Researcher: The target is a FeoA family protein from Tepidibacter: MQTTLKDLDIEKKCIVIGLLNDGISRRRMLDLGIVPGALIEGIRKSPLGEPKLYKIKGALIALRKEETVNILVKIVEK

The starting nanobody, numbered sequentially, is: QVQLQESGGGLVMTGGSLRLSCAVSGRTLDDLTIAWFRQAPGKEREFVSGMVWVIDRTYSADSVKDRFTISRDKTKNTVYLQMNSLKPEDTAVYYCAARELGERLKSRRPSDYDYWGQGTQVTVSS

Predicted complex (target, then binder):
């Protein structure tokens, strides 16, 4: 099931397919380890729902929906 | 194997409209980016508008974004290009192309697209 990272629920995992953004935003995502094949887990969200905390390559990274709508993923069902 | 078939081209007056269709067959479109390119006589193919099919995310060349709209019909596995306010400069063969999803989802380069239709002629007269 393919969607954007925005749609990944807490405690669920996905695999990165690709990026929609360009330029500095794209480079920032790549530097964070958000590359094809990377496993991302939804960890928690703040009380206001944003930002969400994700586990990416062992690091905890906070991302907002303006960022996660640009990351195409495949949800891992297990 | 992906097969693409364009239709809807023709002769239209300046200021007119046309809608192009690209019927896609051979596999699920969920793994594809689909885009329209065009090639005027003596010029290289240039990007017009594209779509990451599965999330209906579209992107267009600045020169056409206010006049052309790309859309899809999931039940027909078809991508459309609605072309409004046509100008003589829009005269070209229009191609539908597809590529598998990769790291850069919104490519504007023809060399990144693996599957191509045969093209449909659009001619805009003065």

Modeller: All the structures and binding outcomes here are computed predictions, not measurements.

Researcher: What does L105H in the binder's CDR3 do? Leu105 packs against target Gly18, Leu19, Leu20 and Leu72, and shares a backbone hydrogen bond with Leu19.

Modeller: It is predicted to diminish binding greatly. No reliable pose emerges, but a rigid, polar ring probably fits this hydrophobic patch poorly.

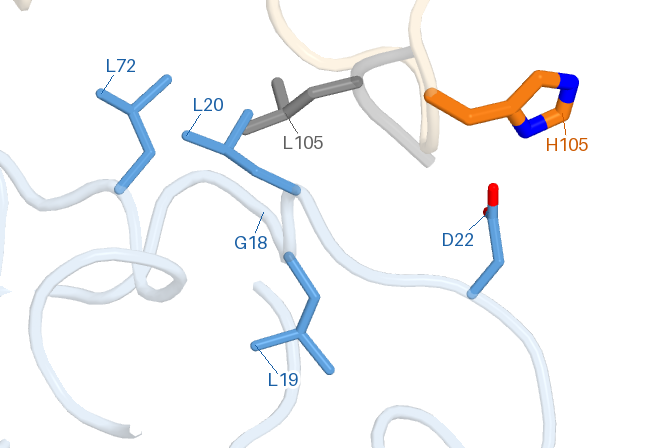
L105H beside target Gly18, Leu19, Leu20 and Leu72, with the old side chain gray, the new one orange and target residues blue. Throughout, dashed lines are the polar contacts of just the one model drawn; the text follows the consensus of the predictions, so the two can differ.

Researcher: And D31F in CDR1, where the aspartate hydrogen-bonds to target Gln2?

Modeller: The modelled interface deteriorates sharply, and the binder's placement becomes uncertain. Phenylalanine's side chain cannot make that bond, and its bulk may be unwelcome.

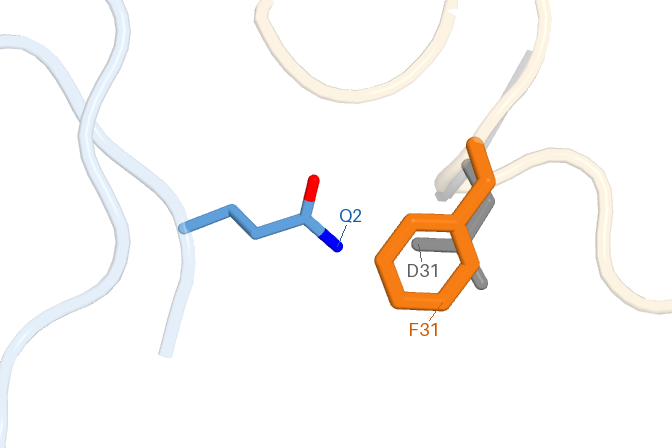
D31F beside target Gln2.

Researcher: How about R57Y with R104H? In CDR2, Arg57 rests on target Leu20 and hydrogen-bonds to Asn70 and the Val69 backbone. In CDR3, Arg104 forms a salt bridge with target Asp22 and lies against Arg26, despite their like charges.

Modeller: Predicted binding falls steeply. Tyr57 keeps only the Leu20 contact, and His104 just grazes Arg26. Binder Lys106 picks up Asp22 and Glu103 gains a backbone hydrogen bond to Arg26, but Glu103 and Leu105 both lose their backbone bonds to target Leu19. The lost polar links probably outweigh the gains.

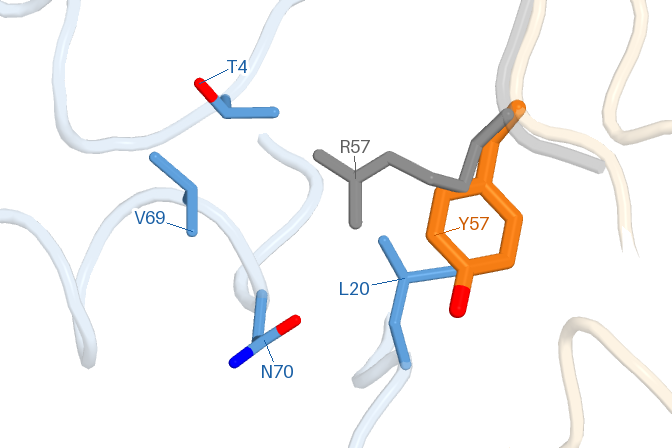
R57Y among target Thr4, Leu20, Val69 and Asn70.

Researcher: Suppose R57Y comes with R104K, replacing the same two arginines?

Modeller: That is predicted to diminish binding too, though less severely. Tyr57 again lacks the hydrogen bonds, and Lys104 only brushes target Leu19, without bridging to Asp22. The backbone bonds to Leu19 survive, which may explain the milder loss. Charge alone does not seem to replace arginine's broad, hydrogen-bonding tip.

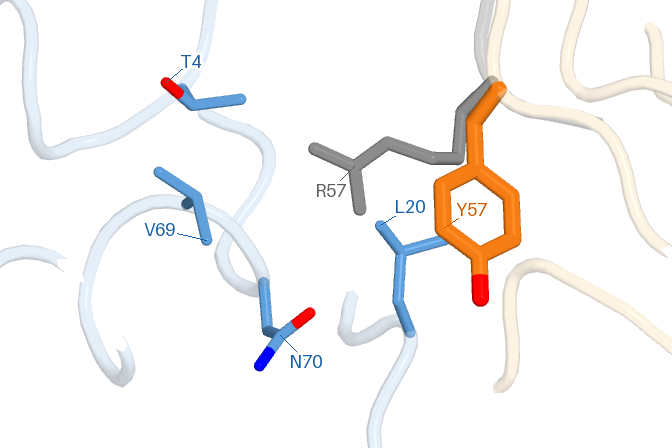
R57Y, from the R104K variant, near target Thr4, Leu20, Val69 and Asn70.

Researcher: What about V52R and I55K in CDR2? Val52 hardly reaches target Leu20, while Ile55 sits against Thr3, Thr4, Leu20 and Leu72.

Modeller: The modelled interface deteriorates badly, with no dependable pose. Burying long, charged side chains against those leucines is probably costly, though either mutation could be responsible.

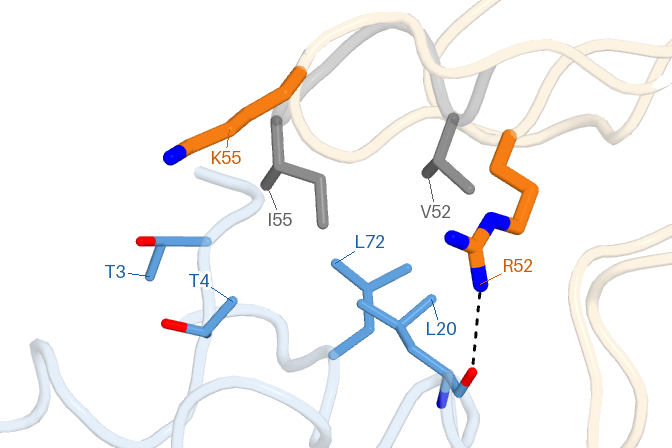
I55K and V52R near target Thr3, Thr4, Leu20 and Leu72.

Researcher: Take V54T in CDR2 with L101F in CDR3. Val54 touches target Gln2, and Leu101 lies on Ile17 and Leu72.

Modeller: The modelled interface improves, making this the new parent. Thr54 hydrogen-bonds to Gln2 and packs against both it and Leu72, while Phe101 keeps the leucine's partners. Binder Val52 settles onto target Leu20, and Asp31 loses its Gln2 bond. The added hydroxyl, the broader hydrophobic face, or both may be helping.

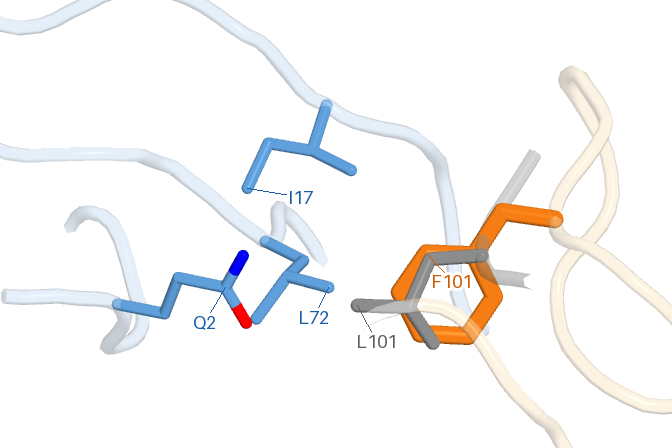
L101F with target Gln2, Ile17 and Leu72.

Researcher: On that parent, what do R57E and L105W do? Arg57 bonds to target Val69 and Asn70, and Leu105 covers Gly18 through Leu20 and Leu72.

Modeller: They are predicted to diminish binding heavily, and the pose is unreliable. Glutamate cannot donate arginine's hydrogen bonds, and tryptophan may crowd the neighbouring target strand. Their effects cannot be separated.

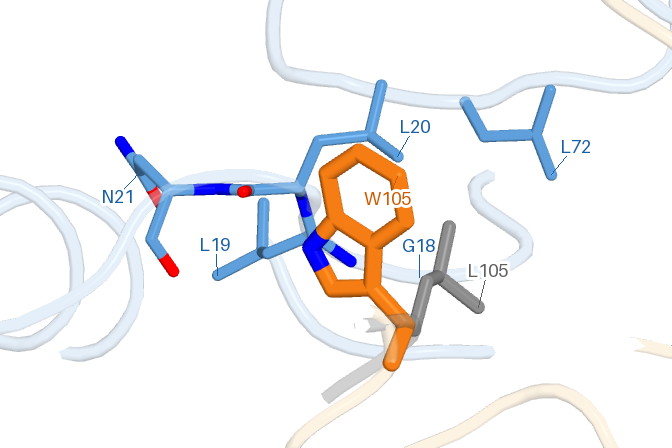
L105W near target Gly18, Leu19, Leu20 and Leu72, with the variant laid onto the parent's pose.

Researcher: And L105G, removing the side chain from that same patch?

Modeller: Predicted binding drops sharply, with no trustworthy placement. Glycine offers no side-chain contacts, and its flexibility may loosen the backbone pairing with target Leu19.

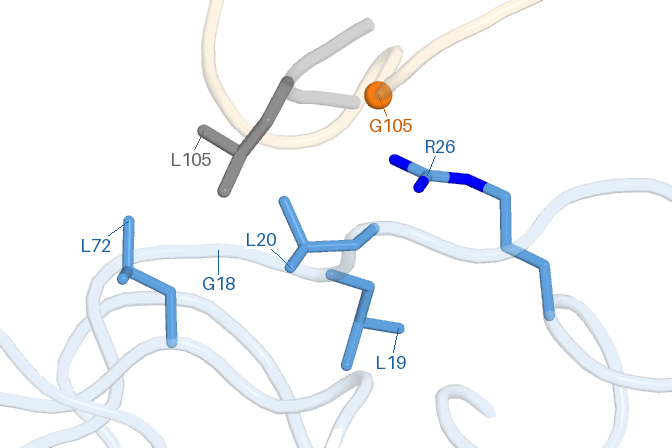
L105G near target Gly18, Leu19, Leu20 and Leu72.

Researcher: How do F101V and R104Q fare? Phe101 covers target Ile17 and Leu72, and in this parent Arg104 sits near the like-charged Arg26.

Modeller: The modelled interface deteriorates greatly. Val101 scarcely reaches Ile17 and loses Leu72, while Gln104 packs against Arg26. Valine is probably too short to span the two hydrophobic residues, and removing the charge repulsion does not rescue the pair.

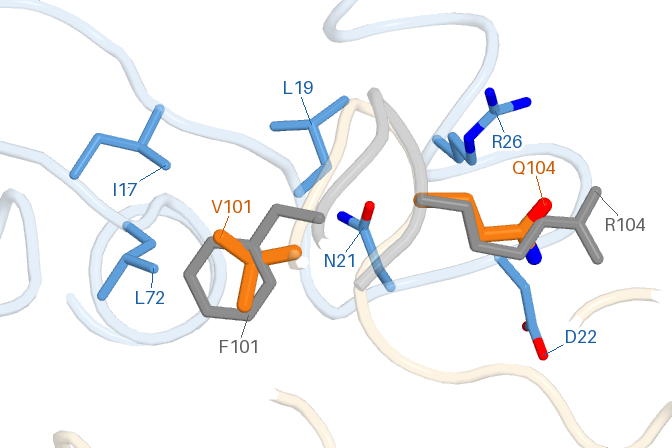
R104Q and F101V among target Ile17, Asp22, Arg26 and Leu72.

Researcher: What of L29A with L105S? Leu29 in CDR1 has no consistent target contact, while Leu105 packs on its hydrophobic patch and pairs with the target Leu19 backbone.

Modeller: This variant is predicted to boost binding and becomes the parent. Ala29 still makes no steady contact. Ser105 gives up the packing but keeps the backbone bond and adds a side-chain hydrogen bond to Leu19's backbone. Binder Gly102 replaces Glu103 in pairing with Leu19, and Glu103's backbone bonds to target Arg26. In CDR2, Val52 gains target Leu72, Thr54 loses it, and Arg57 leaves Leu20.

Serine may anchor the loop with a bond that glycine and leucine cannot offer, although Ala29 could contribute indirectly.

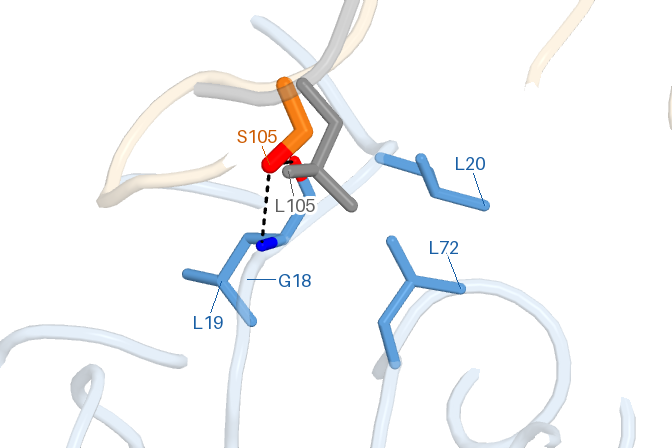
L105S beside target Gly18, Leu19, Leu20 and Leu72.

Researcher: And D30Q with E103H? Asp30 in CDR1 only skims target Gln2. Glu103 in CDR3 packs against target Leu30 and Pro36, with its backbone bonded to Arg26.

Modeller: Together they are predicted to diminish binding. Gln30 now packs on Gln2, and His103 keeps the glutamate's contacts and adds target Val35, so the contacts don't explain the loss. Removing two negative charges might matter, with Arg26 nearby.

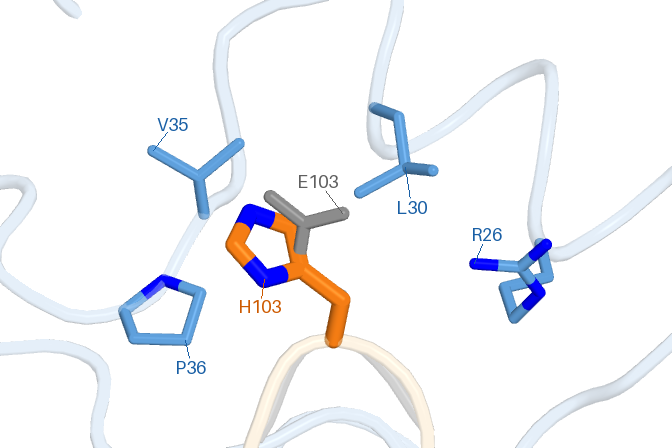
E103H among target Arg26, Leu30, Val35 and Pro36.

Researcher: What happens with F101Y, where the ring rests on target Ile17 and Leu72?

Modeller: The modelled interface improves, and this is the new parent. Tyr101 has the same partners and no new hydrogen bond, so the contacts leave the gain unexplained. Its hydroxyl may suit a partly exposed ring edge.

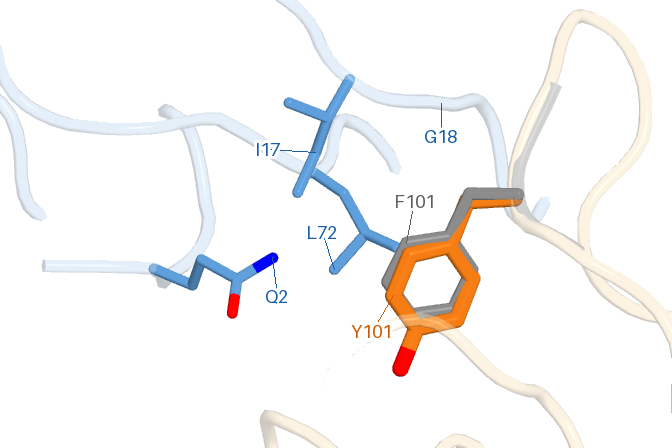
F101Y near target Gln2, Ile17, Gly18 and Leu72.

Researcher: How about E103R and S105F? Glu103 meets target Arg26, Leu30 and Pro36, and Ser105 bonds to the Leu19 backbone.

Modeller: Predicted binding suffers greatly, and no credible pose remains. Arg103 may repel Arg26, while Phe105 removes the hydroxyl and adds a ring where histidine and tryptophan also accompany large losses.

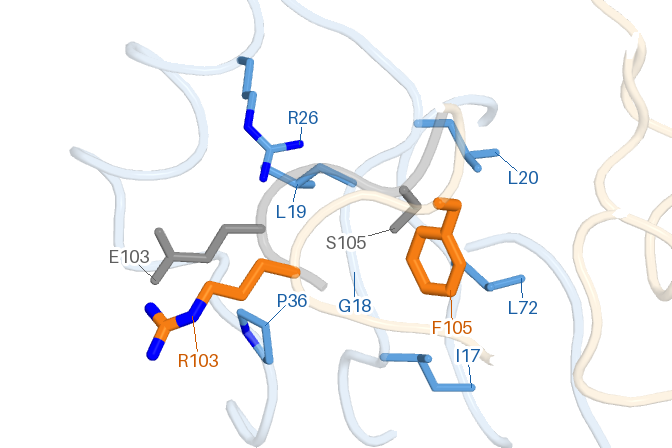
S105F and E103R near target Leu19, Arg26, Pro36 and Leu72.

Researcher: Consider I55V with R104Y. Ile55 contacts target Thr3, Thr4 and Leu72, and Arg104 again bridges to Asp22 while lying against Arg26.

Modeller: The modelled interface deteriorates steeply. The shorter Val55 loses Thr4, and Tyr104 touches Asp22 and Arg26 but cannot form a salt bridge. Either loss could account for it.

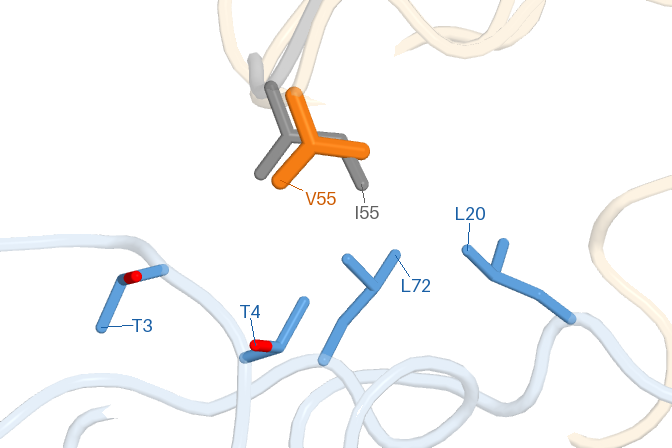
I55V beside target Thr3, Thr4, Leu20 and Leu72.

Researcher: And K106L in CDR3, where the lysine lies against target Leu20?

Modeller: It is predicted to diminish binding. Leu106 still packs on Leu20, so the contacts give no clear reason. Lysine may do better by offering a hydrophobic stem with a water-friendly tip.

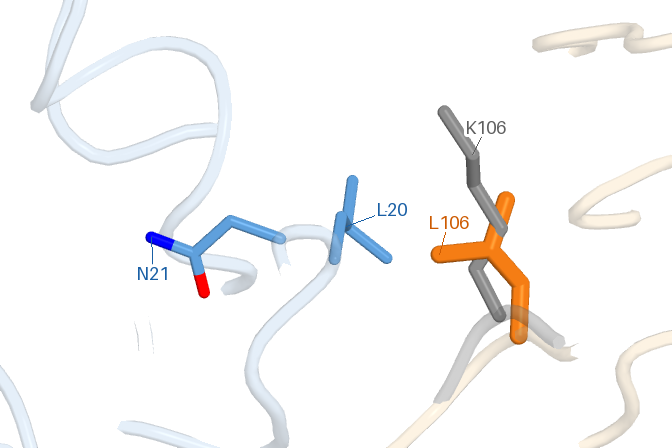
K106L beside target Leu20 and Asn21.

Researcher: What do I55Y and R57Y do together? Ile55 packs on target Thr3, Thr4 and Leu72, and Arg57 bonds to Val69 and Asn70.

Modeller: The modelled interface deteriorates greatly, and the binder shifts. Tyr55 moves onto target Ile17, Leu20 and Leu72, with a backbone bond to Gln2, while Tyr57 rests on Leu20 and Leu72 without arginine's bonds. Binder Arg99 gains a salt bridge to target Asp22, Ser105 touches Asp22, and Lys106 pairs with the Leu20 backbone, but Asp31 and Thr54 lose their Gln2 bonds. The two rings may be too bulky for the parent's arrangement.

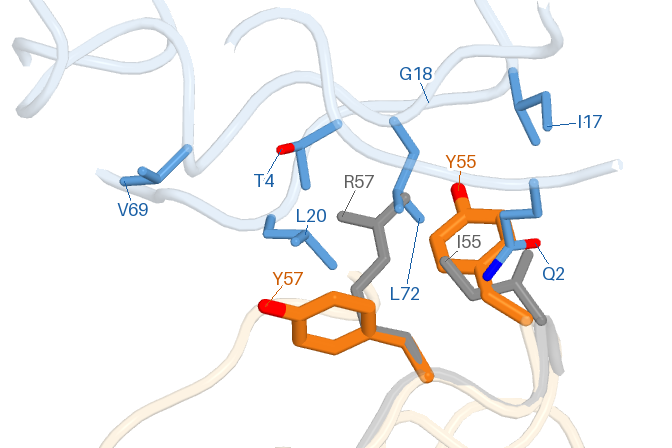
I55Y and R57Y near target Gln2, Ile17, Leu20 and Leu72, with the parent laid onto the new pose.

Researcher: Which design is best overall?

Modeller: The one carrying L29A, V54T, L101Y and L105S. It has a confidently modelled interface and is predicted to bind far better than the start: QVQLQESGGGLVMTGGSLRLSCAVSGRTADDLTIAWFRQAPGKEREFVSGMVWTIDRTYSADSVKDRFTISRDKTKNTVYLQMNSLKPEDTAVYYCAAREYGERSKSRRPSDYDYWGQGTQVTVSS

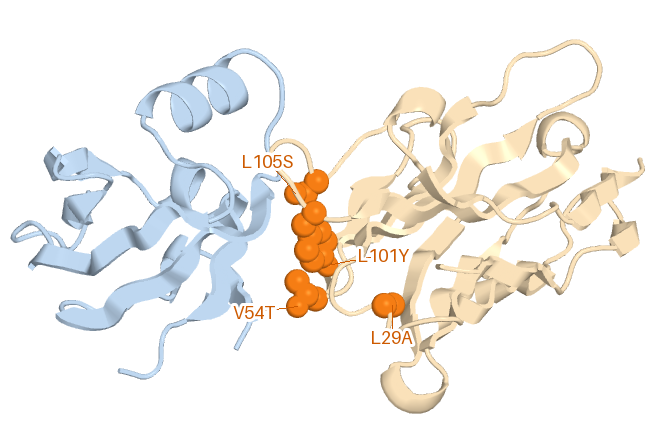
The final complex, with the target pale blue, the binder pale orange and the side chains that differ from the start as orange spheres.

Researcher: What does this target want from a binder?

Modeller: The predictions favor hydrophobic cover around target Leu72, surrounded by hydrogen bonds. Binder Val52, Ile55 and an aromatic residue at 101, preferably tyrosine, supply the cover. Binder Gly102 and Ser105 pair with the target Leu19 backbone, and Asp31 and Thr54 bond to target Gln2.

They also favor keeping binder Arg57 for target Val69 and Asn70, Arg104 for Asp22, Glu103 near Arg26 and Lys106 against Leu20. They disfavor rings or glycine at binder position 105, phenylalanine at 31 and leucine at 106. Charges at 52 and 55, shorter side chains at 55 and 101, and replacements for either arginine also look unfavorable, though that evidence comes only from paired mutations.